# Designing a minibinder against Asanoa EspC

A lone tryptophan sits in a loop between the helices of the target, the type VII (ESX) excreted virulence factor EspC from Asanoa. The binder, a 66-residue minibinder with three helices, lies against this loop and the helices on either side. All structures and binding outcomes here come from computation, not from measurement.

Target: MADLGVDSAALRYSGGGVRNTAEDMSQRLAAFQSELASYGQPWGNDDLGSLIGMAYETVLDVAMDCITENLGGLAEDGAGLVGMADSYDAVEQENVAGSQAFDGRLG

Starting binder: LREKLRAMTLHEIFSYLIDALAEYIDLLAEFDASPDPEEVAKARRVMAIFTKARAQLIELRADVPP

Predicted structure:
């Protein structure tokens, strides 16, 4: 049937871009978290230190976990788009099996 | 808190954290009135750490797709 309706290369390009962006942001986030950890607990365990520790555990740690999960999902979505492009190319090659008329999707 | 944040977009989660750090910085600034110079110095050091962290998170948020 018509071979003009799907552009698997564009699908692969878009999925790869999404995955690369998510992976880059994840690496930058990990570097940020490592920097925070490198400070240790400069505030100690006095009243001020307890305030800082509560703030860290109440909000920062949970928010960083949620951001990390979100970026992981985005990377998976991008990889999924690449996989869809791969699957489409595989089906197209099978459709050519009975005929040489197709232009030879090089798969 | 976890479930609330999971309902947010990535941009909204970054914004929530950025705003929370601003509130923590404001609370730490109140220690400038402390008569204990060690408390003042400690609070200022943590404020500098949170300020840098907040700026870095703002830069990360700028790259989040809308």
């Amino acid at each position: 049937m018509a071979d003009l309706g799907v552009d698997s290369a564009a699908l692969r390009y878009s999925g790869g871009g999404v995955r690369n962006t998510a992976e880059d942001m994840s690496q930058r986030l990990a570097a940020f978290q490592s920097e925070l950890a490198s400070y240790g607990q400069p505030w100690g365990n006095d009243d001020l230190g307890s305030l800082i520790g509560m703030a860290y555990e109440t909000v920062l740690d949970v928010a960083m976990d949620c951001i990390t999960e979100n970026l992981g999902g985005l990377a998976e979505d991008g990889a999924g788009l690449v996989g869809m492009a791969d699957s489409y190319d595989a089906v197209e090659q099978e459709n050519v099996a009975g005929s040489q008329a197709f232009d030879g999707r090089l798969g | 808190l976890r479930e609330k944040l999971r309902a947010m977009t990535l941009h909204e989660i970054f914004s929530y954290l950025i705003d929370a750090l601003a509130e923590y910085i404001d609370l730490l600034a109140e220690f400038d009135a402390s008569p204990d110079p060690e408390e003042v110095a400690k609070a200022r050091r943590v404020m500098a750490i949170f300020t840098k962290a907040r700026a870095q998170l703002i830069e990360l948020r700028a790259d989040v797709p809308p």

Each trial edits the binder and is compared with the reference, meaning the best design so far. Edits carry forward only where I say so.

## Trial 1: L5F

Binder L5, in helix 1, rests against target V62, A63 and C66. I'd call L5F neutral for predicted binding. Phenylalanine meets the same residues, so the extra bulk seems to fit without adding anything.

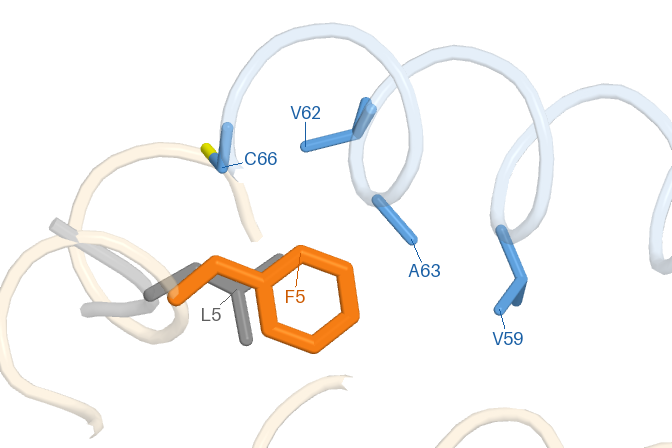
L5F near target V59, V62, A63 and C66, with the old side chain gray, the new one orange and target residues blue. The close-ups each come from a single predicted structure, whose polar contacts are dashed; the description keeps to bonds found in a majority of the models.

## Trial 2: Y16R

Binder Y16, in helix 2, covers target V59. Per the model, Y16R probably impairs recognition of the target. The arginine cannot be placed reliably, so I can only infer that a charged side chain covers valine less well than a ring does.

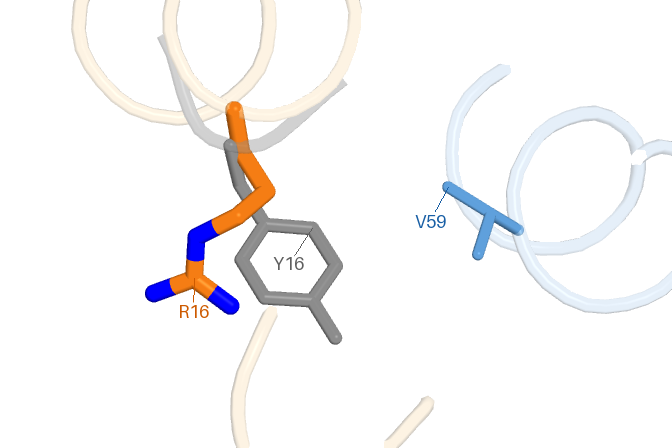
Y16R beside target V59.

## Trial 3: L17I

Binder L17, also in helix 2, contacts target L60 and A63. Carrying L17I, the modelled complex appears as stable as the reference. Isoleucine keeps those partners, suggesting that this nonpolar patch accepts either shape.

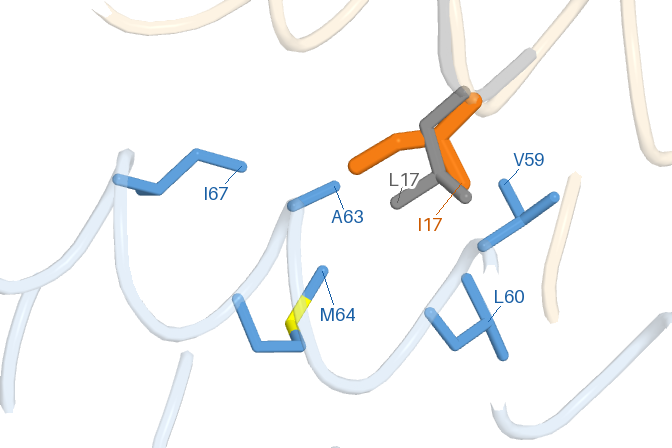
L17I with target V59, L60, A63, M64 and I67.

## Trial 4: K42R

Binder K42, in helix 3, leans on target W43 and L48, hydrogen-bonds to the W43 backbone and forms a salt bridge with D46. The K42R substitution enhances predicted affinity and joins the reference. Arginine keeps these interactions except the L48 contact. Its broad guanidinium group may suit the loop's polar atoms better, though the contacts alone don't explain the gain.

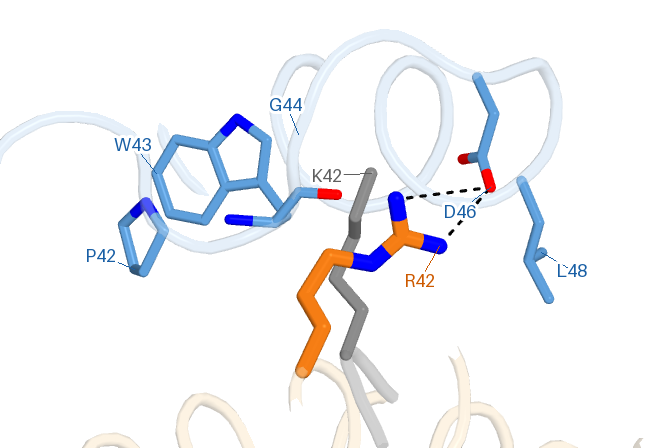
K42R with target P42, W43, G44, D46 and L48.

## Trial 5: I49L

Binder I49, in helix 3, sits against target Y39 and P42. I'd call I49L a loser for predicted binding. Leucine retains those neighbors, while binder K52 gains a hydrogen bond to target Y39 and binder Y16 leaves target V59. The altered branching may shift how the binder sits.

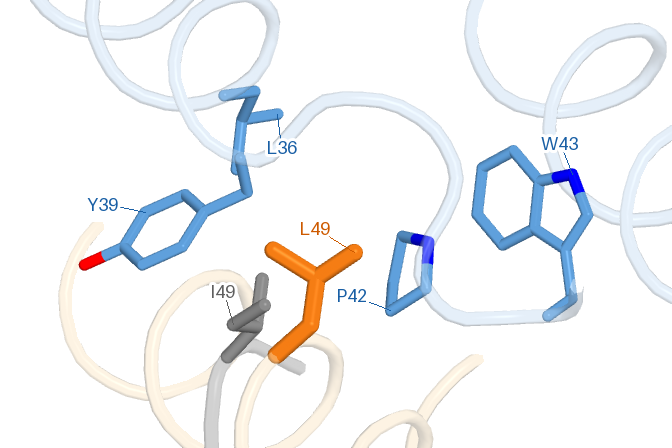
I49L among target L36, Y39, P42 and W43.

## Trial 6: L60V

Binder L60, late in helix 3, lies along target R28. Per the model, L60V probably impairs recognition. Valine only grazes target M25, R28 and L29, and binder F14 trades target M25 for L29. The side chain is likely too short to fill this space.

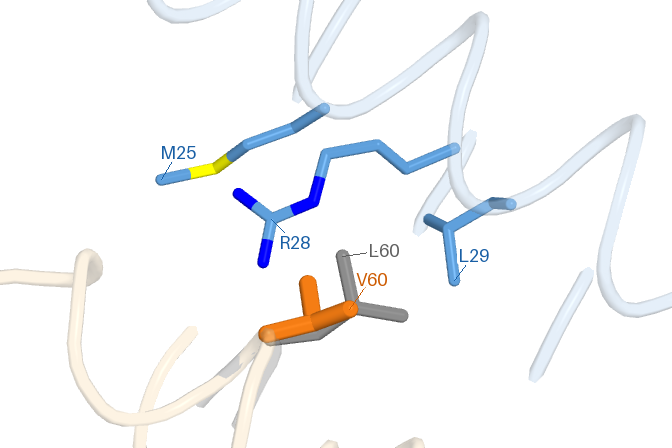
L60V facing target M25, R28 and L29.

## Trial 7: L60D

The same leucine, against target R28, now becomes aspartate. Carrying L60D, the modelled complex appears far less stable than the reference. A salt bridge to R28 might seem plausible, but no dependable placement emerges. Presumably a short, charged group cannot replace leucine's nonpolar surface.

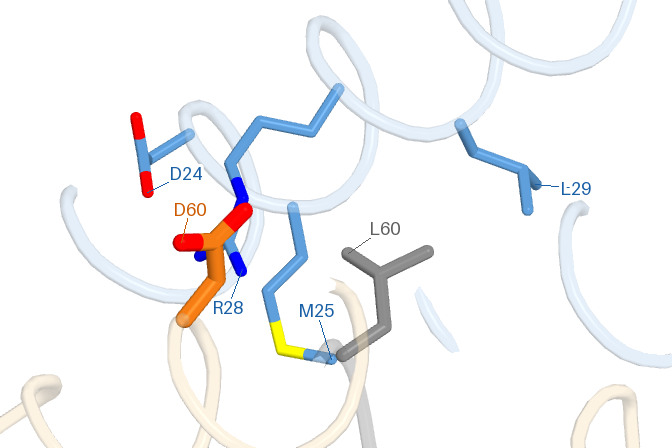
L60D, laid onto the earlier design's pose, with target D24, M25, R28 and L29.

## Trial 8: F50L and E59R

In binder helix 3, F50 nestles against target W43, I52 and Y56, while E59 just brushes target R28. Together, the substitutions reduce predicted affinity. L50 loses target I52, R59 stays marginal, and binder Y16 comes off target V59. I suspect the missing ring, but neither edit is tested alone.

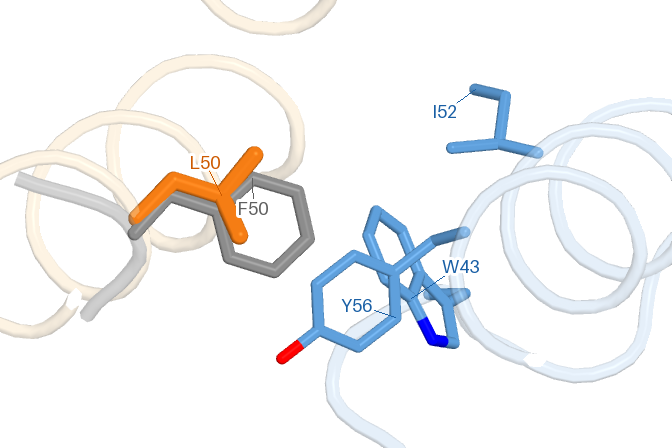
F50L with target W43, I52 and Y56.

## Trial 9: L10T and F31Y

At opposite ends of binder helix 2, L10 touches target I67, N70 and L71, and F31 touches target L48. I'd call the pair a winner for predicted binding, and both edits join K42R in the reference.

T10 hydrogen-bonds to target N70, and Y31 keeps L48 while hydrogen-bonding to target D46. Binder F14 and Y24 also pick up target L29 and I52 respectively, while binder L5 loses target C66. Matching hydroxyls to polar partners plausibly helps, but the credit can't be divided.

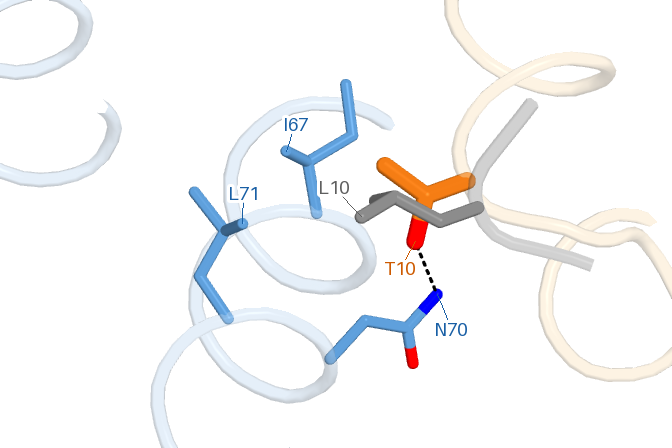
L10T beside target I67, N70 and L71.

## Trial 10: R42Y and L60M

Binder R42 contacts target W43 and G44, bonds to the W43 backbone and pairs with D46. Binder L60 now rests on target M25 and R28. Per the model, the combined edits probably impair recognition.

Y42 hardly reaches target P42 and D46, whereas M60 adds target L29 and F32. Binder Y31 loses its bond to D46 and binder F14 loses L29, although binder E39 no longer sits near the like-charged D46. Losing arginine's polar interactions is my unconfirmed explanation.

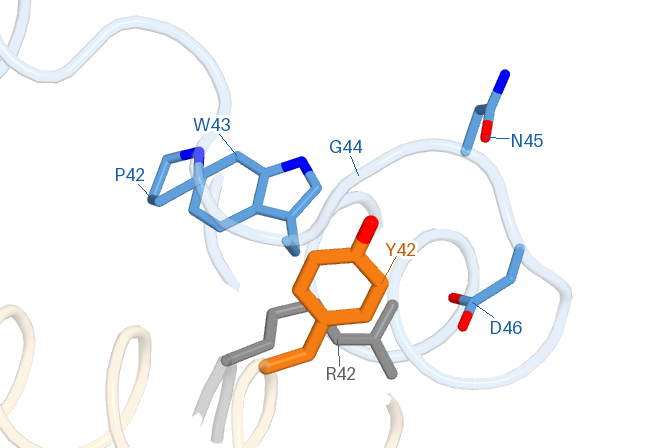
R42Y with target P42, W43, G44, N45 and D46.

## Trial 11: Y24L

Binder Y24, in helix 2, spans target I52, A55 and Y56 and hydrogen-bonds to the A55 backbone. Carrying Y24L, the modelled complex appears as stable as the reference. Leucine keeps only Y56, binder L1 leaves target V59, and binder Y31 loses its bond to target D46. The contacts don't explain why these losses are tolerated.

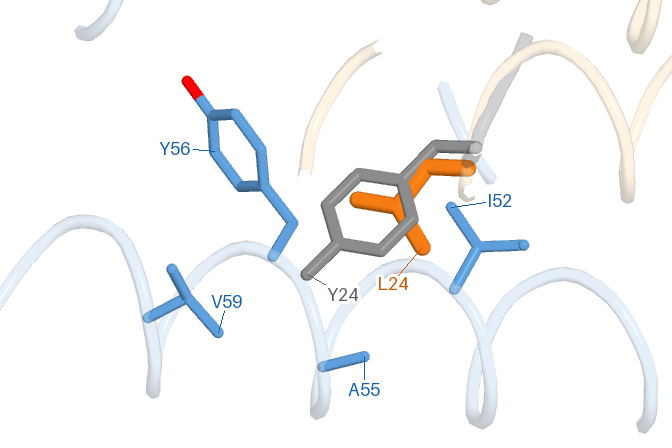
Y24L against target I52, A55, Y56 and V59.

## Trial 12: Y31H

Binder Y31 touches target L48 and hydrogen-bonds to D46. The Y31H substitution is neutral with respect to predicted affinity. Histidine keeps the L48 contact without the hydrogen bond, again suggesting that this bond is dispensable.

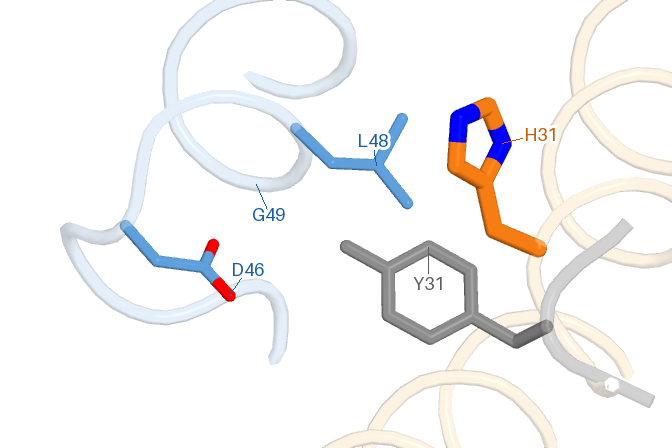
Y31H near target D46, L48 and G49.

## Trial 13: L17I and R42F

Binder L17 now meets target V59, L60 and A63, while binder R42 engages target W43, G44 and D46. I'd call this pair a heavy loser for predicted binding.

I17 drops V59, and F42 makes no lasting contact. Binder L1, F14 and Y24 also lose target V59, L29 and I52 respectively. Since L17I alone is neutral in an earlier background, the likely culprit is R42F, whose ring offers neither charge nor a hydrogen-bond donor.

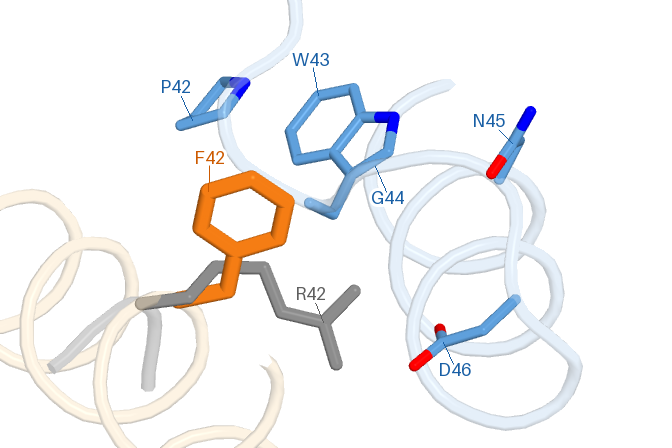
R42F with target P42, W43, G44, N45 and D46.

## Trial 14: D63Y

Binder D63, at the end of helix 3, forms a salt bridge with target R28. Per the model, D63Y probably impairs recognition. Tyrosine settles on target M25 instead, which apparently doesn't repay the lost charge pairing.

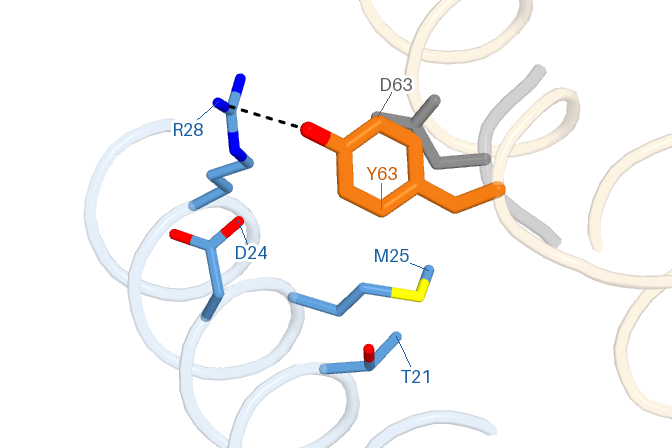
D63Y near target T21, D24, M25 and R28.

## Trial 15: V46T

Binder V46, in helix 3, presses against target P42 and W43. Carrying V46T, the modelled complex appears far more stable than the reference, and the edit is kept. Threonine preserves the packing and hydrogen-bonds to the backbone of P42 and W43. Being nearly valine's shape, it probably satisfies the loop's free backbone groups without disturbing the fit.

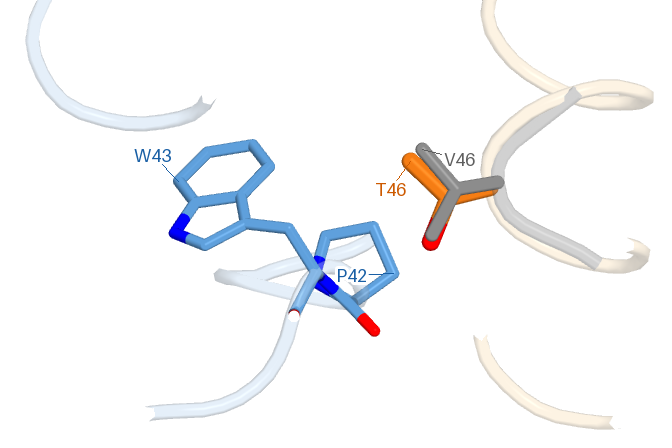
V46T against target P42 and W43.

## Trial 16: L60Y

Binder L60 still lies on target M25 and R28. The L60Y substitution is neutral for predicted affinity. Tyrosine also reaches target L29 and F32, and binder A53 gains target L36, but binder Q56 loses its hydrogen bond to target E35. These changes may cancel.

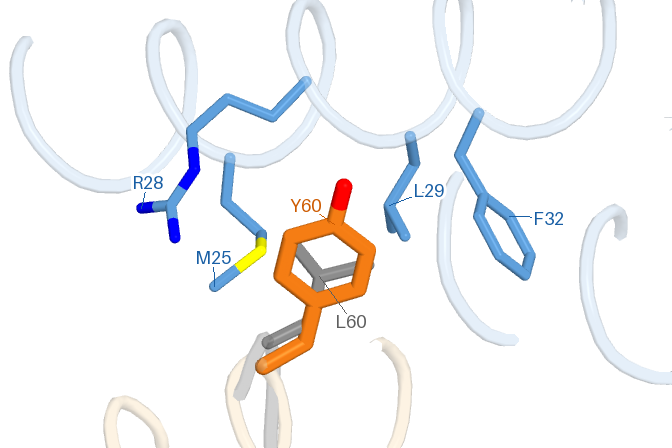
L60Y with target M25, R28, L29 and F32.

## Trial 17: A20K and L60M

Binder A20, in helix 2, scarcely reaches target V59, and binder L60 contacts target M25 and R28. I'd call the pair neutral for predicted binding. K20 lies against V59, and M60 extends to target L29 and F32. Either the added contact is worth little or the edits offset each other.

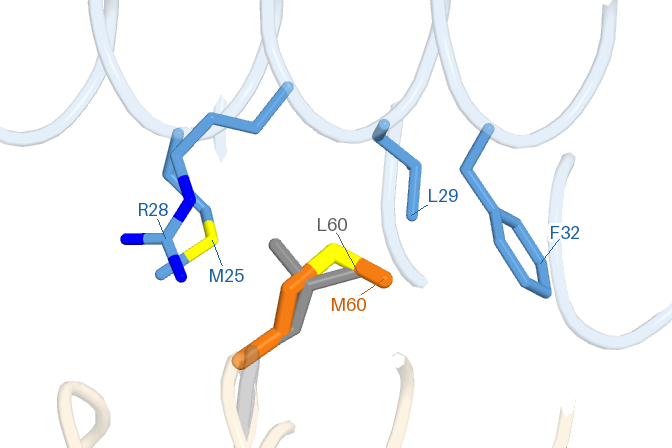
L60M with target M25, R28, L29 and F32.

## The best design

The trial 15 design, carrying L10T, F31Y, K42R and V46T, ranks highest. It is predicted to bind far better than the start, and its interface is modelled with confidence.

Final binder: LREKLRAMTTHEIFSYLIDALAEYIDLLAEYDASPDPEEVARARRTMAIFTKARAQLIELRADVPP

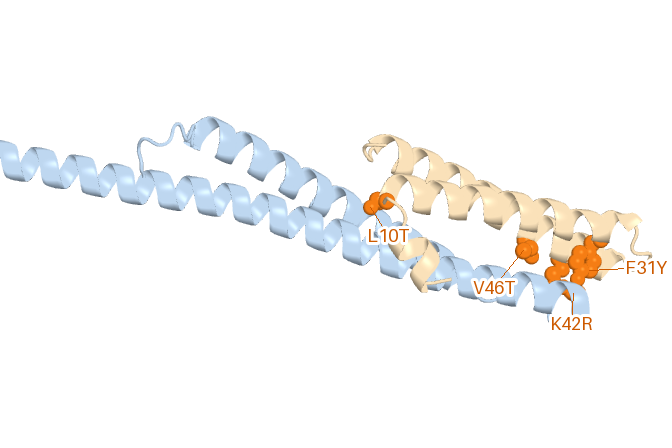
The final complex, with the target pale blue, the binder pale orange and side chains that differ from the start as orange spheres.

## What this target wants

At the target's W43 loop, the predictions favor side chains that combine close packing with polar interactions. That means threonine at binder position 46 to bond with the backbone, and arginine at 42 to pair with target D46. Both variants with an aromatic at 42 fare worse, though each carries a second edit.

Along the target helices, they favor nonpolar cover: binder Y16 over target V59, isoleucine at 49 against target Y39 and P42, and probably F50 against target W43 and Y56. Binder position 60 seems to need a largely nonpolar side chain at least as big as leucine, so avoid valine and especially aspartate. The acid for target R28 is better placed at binder 63.

At the edges, binder T10 and Y31 are favored as a pair, though histidine also serves at 31. Positions 5, 17 and 24 tolerate the hydrophobic swaps tried, and extra contact alone does not reliably improve predicted binding.